A binder for this site on a BrnT family toxin from an unclassified Acidiphilium had to solve a mixed chemical problem. The surface was built largely from β-strands, flanked by loops and helices, and it set aromatic and aliphatic side chains beside charged ones. Covering the greasy groups could be favorable, but any polar group buried along with them would need a partner to replace the water it lost.

The target sequence: MIFEWNEAKRERVLTERGIDFLDLAASLFDGRAVITMPSRRGDEERFITIGLIEGRSFALVWVRRDEAIRLITARRARDGEERTYRTVHG

The starting nanobody: QVQLVESGGGLVQAGGSLTLSCVASGRTFSILLMGWFRQAPGKEREFVAAIDWITGRTNYADSVKGRFTISRDDAKNTVYLQMNSLKPEETAVYYCAASRIQIGVPLISIYSYWGQGTQVTVSS

Co-folded model of the target and the binder:
């Protein structure tokens, strides 16, 4: 699996939110239980992947490129997103 | 919109092999998951196999593990189901399906796009 990203954005998200979204992506795509759904934004189809890491829920926003995943941003999951995850995975 | 077209069904002797194909067209970049379901006469449609379009990870119904293999050809937007050691009980219409959602468990309700189906008949 190949990741691409904007490094300035990665540094900003890390500084402002304490989330390294590259490390988060490596964790969420390691085979753990996650949910991925489309994000309805403009003409570009984005995806949101929700998962748990050490008891805390996160949302990773990405887009599909040919054979890569472009990482856009990350945040803590919203209450509704966490509830959806728990309905499926407990 | 996504369109799915199956092919490769037919008549095969018990113990034989058959390969199904499903070609996806349209907005295929929106697809996260593709899979196969089957429906025997008088029975409900059941999960057979799926492949995660991003990670390439596969999932199989217990009844087909070790005999069936799902695979993908990215260049052709095609998913395959290789079926070996076929049993008469596996006579069914086989449907290709696709989803814009991946939840990690085999749940038919997440599949939004369906092919028309291809008949597989396994004779005794």

Residues are numbered sequentially along each chain, not by an antibody convention. All structures and binding effects were model predictions, and experiments might show something different. Each design carried one mutation and was compared with the template, the best design up to that point, which at first was the starting nanobody.

The first design made the mutation R100K in CDR3, where the arginine lay against the target's P38 and formed a salt bridge with its E45. It was predicted to bind more weakly and was set aside. Lysine kept the salt bridge but lost the proline contact, and the binder's F29 and T55 came away from the target's R64 and M1. Positive charge alone was apparently insufficient, perhaps because lysine lacks the broad, flat guanidinium group of arginine.

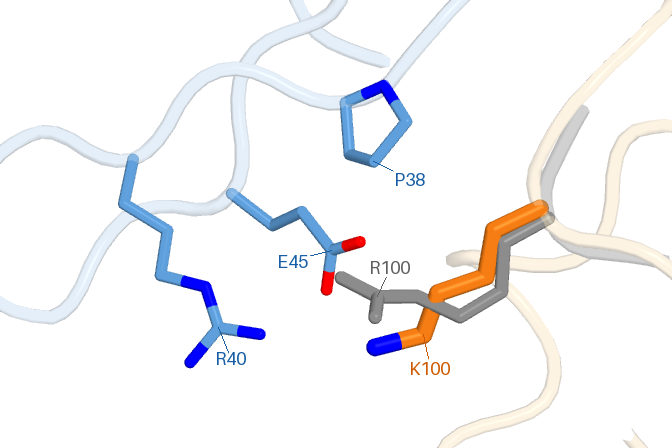
R100K beside target residues P38, R40 and E45, with the old side chain in gray, the new one in orange and the target's residues in blue. These views use one predicted model apiece and draw its polar contacts as dashes; only those that persist from model to model count as bonds in the text.

In CDR2, I54L altered a side chain that rested on the target's W62, R64 and I69. The design ranked about level with the template, which was retained. Leucine stayed on W62 and exchanged the other partners for the target's M1 and F29, while the binder's T55 left M1. This hydrophobic patch seemed broad enough to accept either isomer.

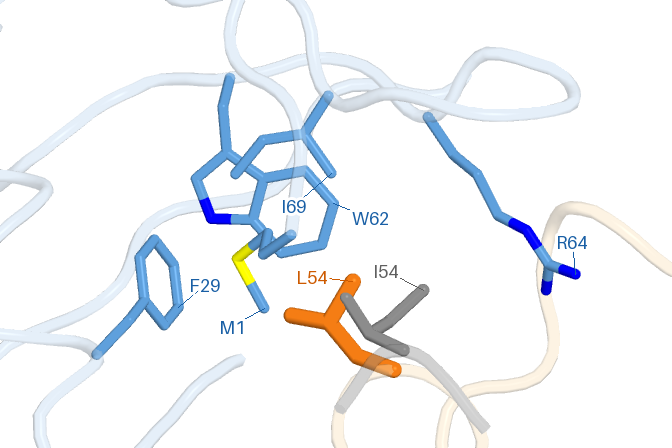
I54L with target residues M1, F29, W62, R64 and I69.

The binder's own F29, in CDR1, leaned on the target's R64 and was changed by F29N. Predicted binding was essentially unchanged, and the mutation was not kept. Asparagine only grazed the target's F47 and R64, but the binder's T28 gained a backbone hydrogen bond to R64, and I54 shifted toward the target's M1 and F29. These adjustments may have offset the loss of the ring.

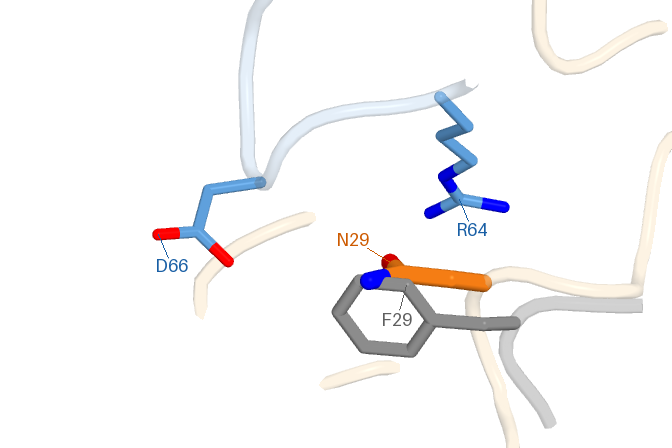
F29N in the binder, with target residues R64 and D66.

I54Y put a phenol ring in place of the isoleucine that met the target's W62, R64 and I69. This design ranked far lower. It could not be placed on the target with confidence, so there were no new contacts to read. Since leucine had been tolerated, the likely difficulty was the larger, rigid ring or the burial of its hydroxyl.

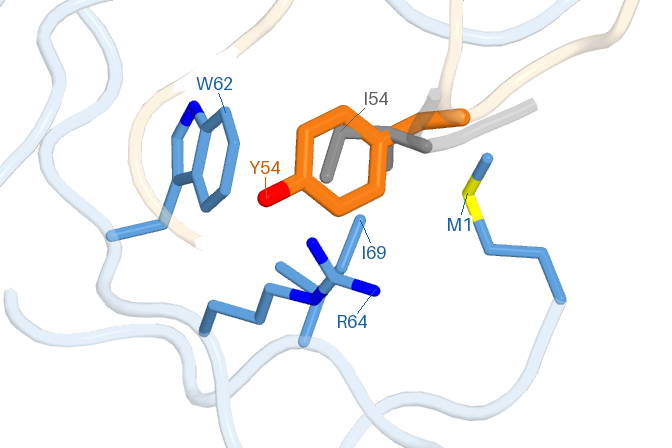
I54Y with target residues M1, W62, R64 and I69.

L32 of CDR1 sat against T36 and F47 on the target's strands. The mutation L32F was predicted to weaken binding greatly, and no reliable arrangement of the complex emerged. Phenylalanine is as hydrophobic as leucine, which suggested a problem of size or shape.

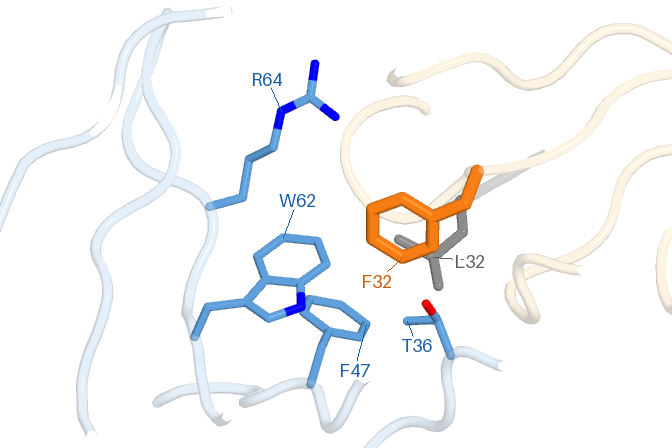
L32F with target residues T36, F47, W62 and R64.

With L32Y, the leucine facing the target's T36 and F47 became an aromatic residue able to form hydrogen bonds. The design was predicted to bind much more weakly, and its position on the target was uncertain. The hydroxyl evidently offered no remedy for a ring that probably did not fit.

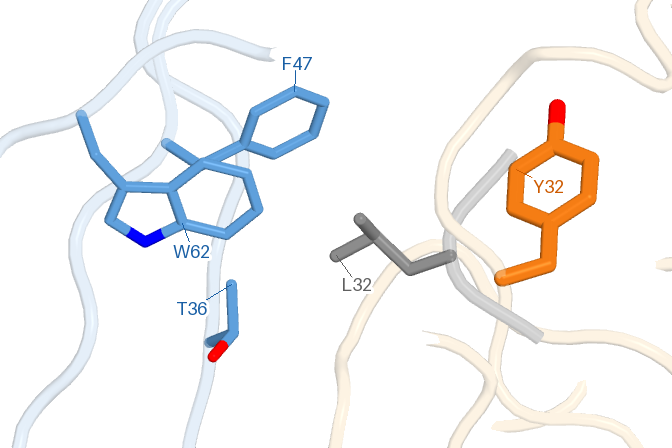
L32Y with target residues T36, F47 and W62.

R57 in CDR2 donated a hydrogen bond to the backbone of the target's F29. After R57I, the design ranked much as before, and the template stood. Isoleucine lost that bond and merely brushed the target's G31. The bond seemed to be worth little, as is common when a flexible side chain competes with water for its partner.

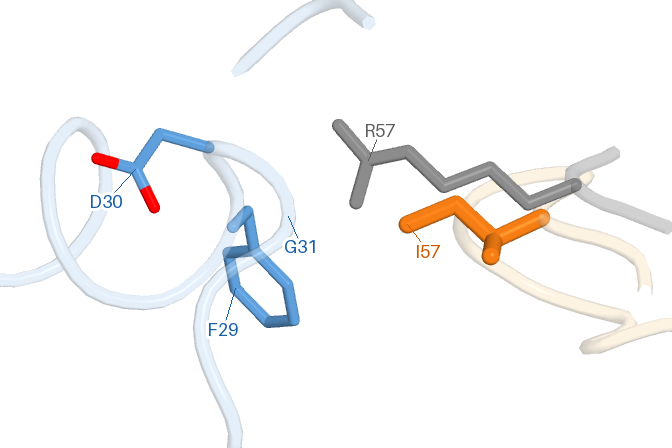
R57I with target residues F29, D30 and G31.

R100A cut back to a methyl group the arginine that engaged the target's P38 and E45. It was predicted to weaken binding. Alanine made only faint contact with the target's T36, P38 and F47, and the loss of both the salt bridge and the cover over the proline was the probable cost.

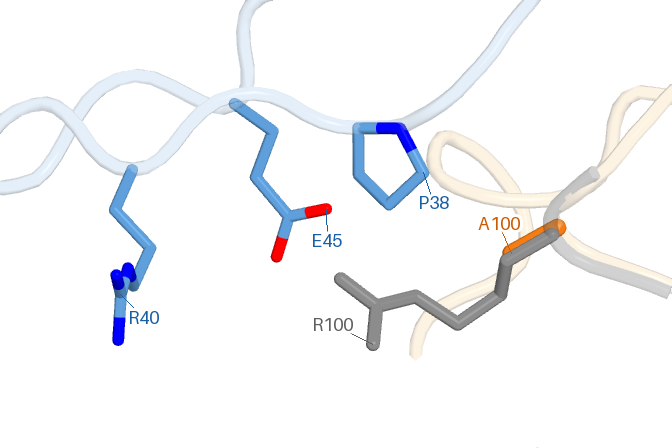
R100A with target residues P38, R40 and E45.

L32W introduced the largest aromatic side chain where leucine had touched the target's T36 and F47. It ranked far below the template and gave no trustworthy model of the complex. Together with phenylalanine and tyrosine, it pointed to a space too confined for a ring.

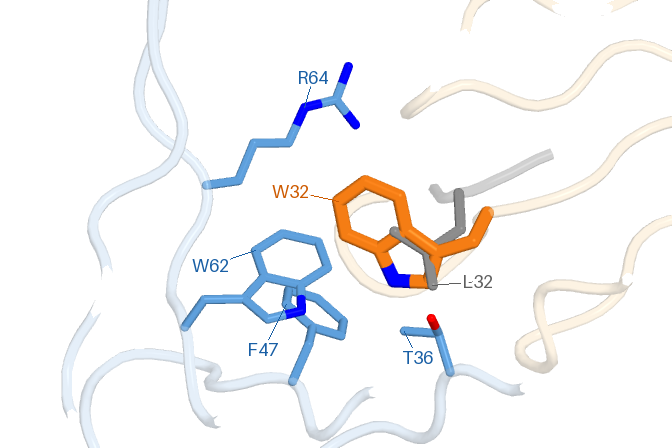
L32W with target residues T36, F47, W62 and R64.

In CDR3, I103 nestled against the target's I35 and V88 while its backbone formed a hydrogen bond with H89. The I103R design was predicted to bind far more weakly, with no dependable binding geometry. A long, charged side chain was presumably a poor match for these aliphatic neighbors, which could not repay the cost of stripping away its water.

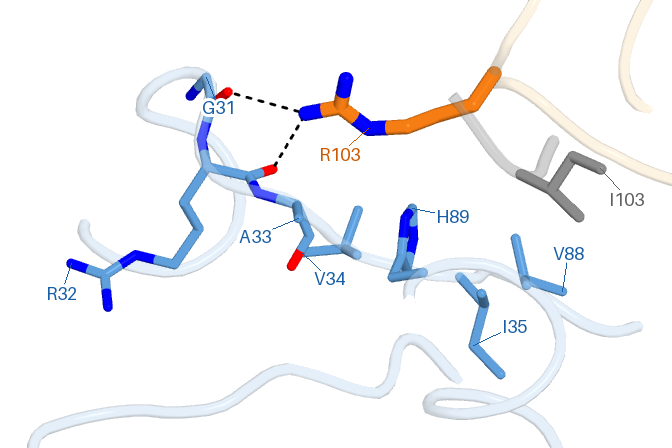
I103R with target residues G31, R32, A33, V34, I35, V88 and H89.

The adjacent Q102 was hydrogen-bonded, backbone to backbone, with the target's T36. Q102S left predicted binding about the same and was not carried forward. Serine preserved the bond, and the only contact lost was between the binder's T55 and the target's M1. An interaction made by the main chain could plausibly survive such a change of side chain.

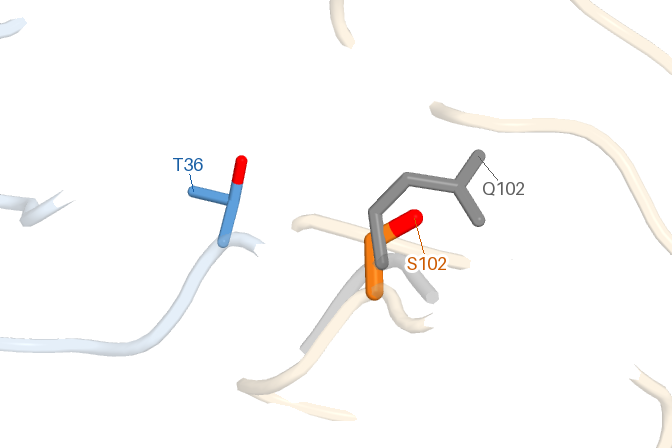
Q102S with target residue T36.

G104N added a side chain to a CDR3 glycine that had only skimmed the target's V34. The design was predicted to bind more tightly and became the template. Asparagine lay against the target's A33 and H89 and formed a hydrogen bond to the backbone of V34. CDR2 also resettled: W53 met the target's W62 and I69, I54 traded R64 and I69 for the target's F29, and T55 left M1. The gain probably came from filling unused space with a group that could satisfy the target's backbone, although the CDR2 shift may have contributed.

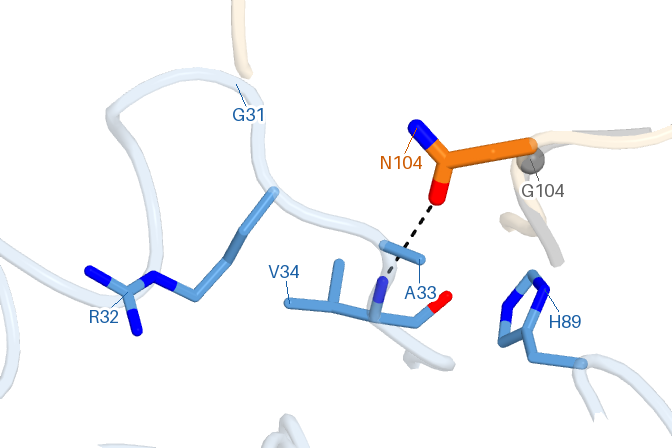
G104N with target residues G31, R32, A33, V34 and H89.

On this template, S30K lengthened a CDR1 serine that lay just within reach of the target's E45 and F47. The ranking scarcely moved, and serine was kept. Lysine remained equally peripheral and formed no salt bridge, while the binder's F29 moved from the target's R64 to E45. Placing a positive charge near a glutamate was apparently not enough to pair them.

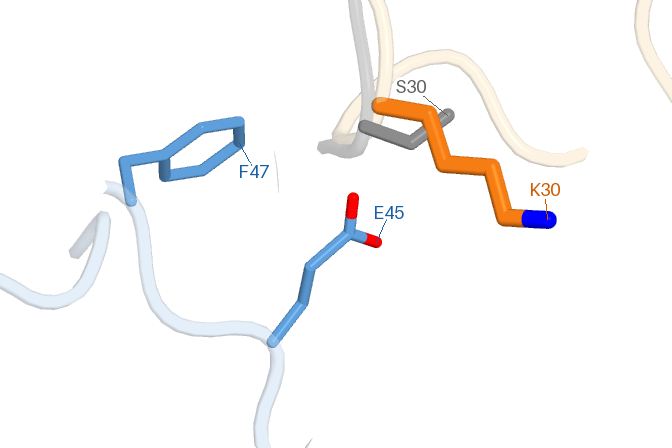
S30K with target residues E45 and F47.

R57N replaced the CDR2 arginine, which in this template was hydrogen-bonded to the backbone of the target's D30. The mutation was predicted to strengthen binding and joined G104N in a new template. Asparagine gave up the bond and only grazed the target's G31, much as isoleucine had, so the contacts did not explain the gain. A short polar group may have suited this edge better, but the two mutations were made on different templates.

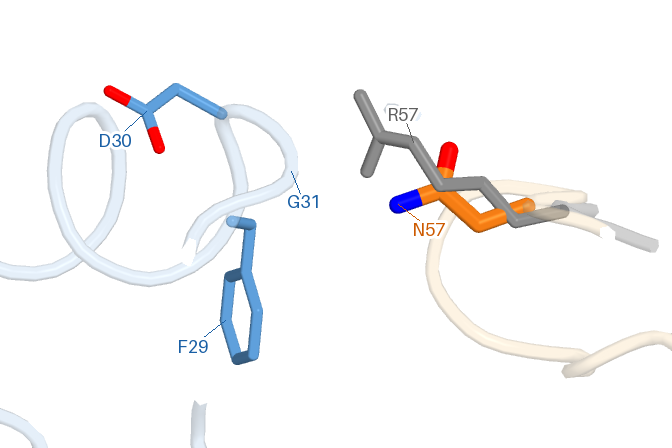
R57N with target residues F29, D30 and G31.

By this stage the binder's R100 still lay against the target's P38 but no longer bridged to E45. With R100Y, the design ranked lower. Tyrosine also rested on P38, so the contacts gave no clear reason. Lysine, alanine and tyrosine had all fallen short, suggesting that arginine's combination of reach, flat surface and charge mattered more than any single feature.

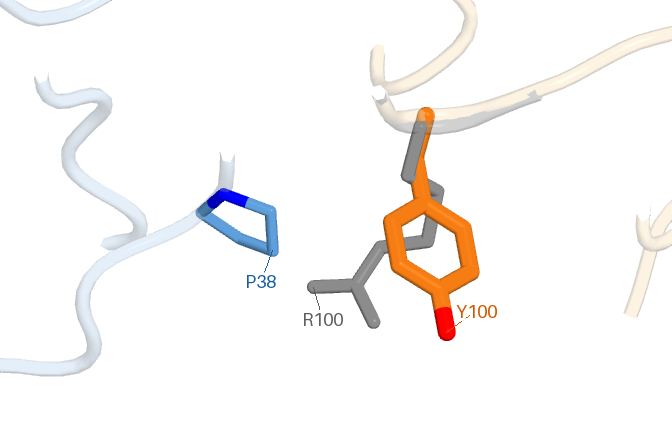
R100Y with target residue P38.

F29S removed the CDR1 ring that now contacted the target's R64 and D66, at a position whose backbone also formed a hydrogen bond to R64. The design was predicted to bind much more weakly. Serine kept only the backbone bond, and CDR2 slipped back toward its starting arrangement, with W53 leaving the target's W62 and I69. The ring may have helped hold the newer arrangement in place. Because asparagine had been tolerated on the starting nanobody, the need for it may have depended on the template or on the replacement.

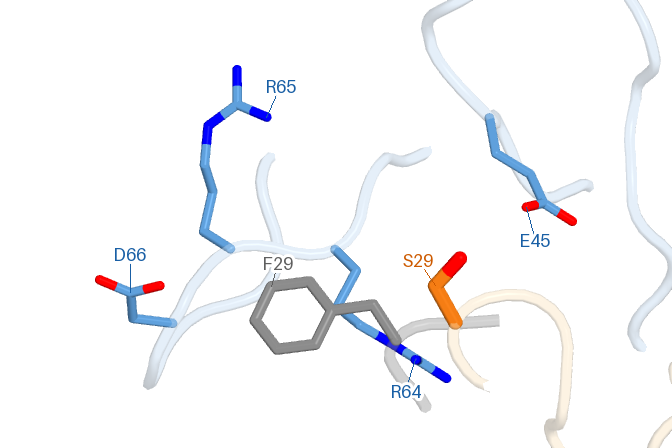
F29S in the binder, with target residues E45, R64, R65 and D66.

L32A shortened the leucine that in this template touched the target's T36, F47 and W62. It was predicted to weaken binding sharply, and the binder could not be positioned with any certainty. Alanine probably left a void where the aromatic residues had been too bulky, implying a site closely matched to leucine.

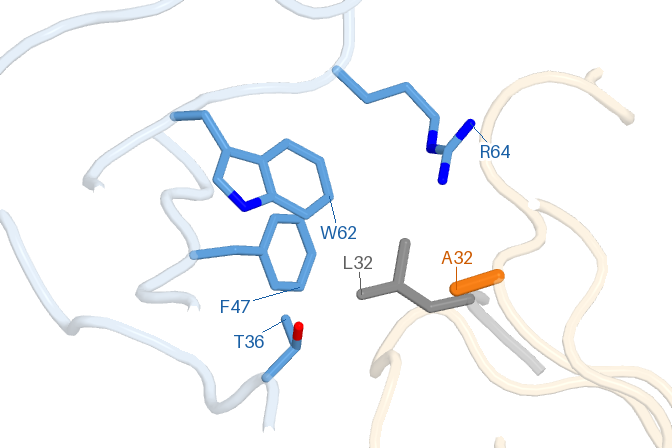
L32A with target residues T36, F47, W62 and R64.

The best design overall carried G104N and R57N. It ranked far higher than the starting nanobody, although its predicted interface was only moderately confident.

Its sequence: QVQLVESGGGLVQAGGSLTLSCVASGRTFSILLMGWFRQAPGKEREFVAAIDWITGNTNYADSVKGRFTISRDDAKNTVYLQMNSLKPEETAVYYCAASRIQINVPLISIYSYWGQGTQVTVSS

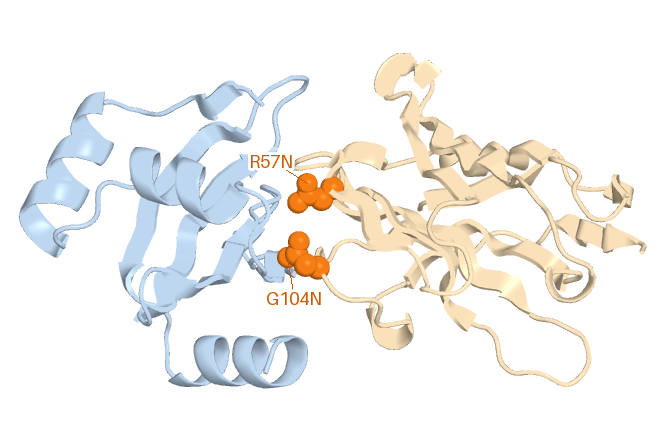
The final complex, with the target in pale blue, the binder in pale orange and the side chains that differ from the start as orange spheres.

The predictions favored a binder with fitted hydrophobic side chains at the center of the interface: leucine at 32 against the target's T36, F47 and W62, isoleucine at 103 against its I35 and V88, and a medium aliphatic residue at 54, beside W53, over the patch around its W62. In the final arrangement they also favored phenylalanine at binder position 29, against the target's R64 and D66, and arginine at 100, over its P38. The polar anchors relied heavily on the main chain: the CDR1 backbone bonded to the target's R64, position 102 paired with its T36 using either glutamine or serine, and asparagine at 104 reached the backbone of its V34. Asparagine was preferred to arginine at 57, for uncertain reasons, and lysine at 30 added nothing. The changes to avoid were aromatic rings or alanine at 32, tyrosine at 54, arginine at 103, serine at 29, and lysine, alanine or tyrosine at 100.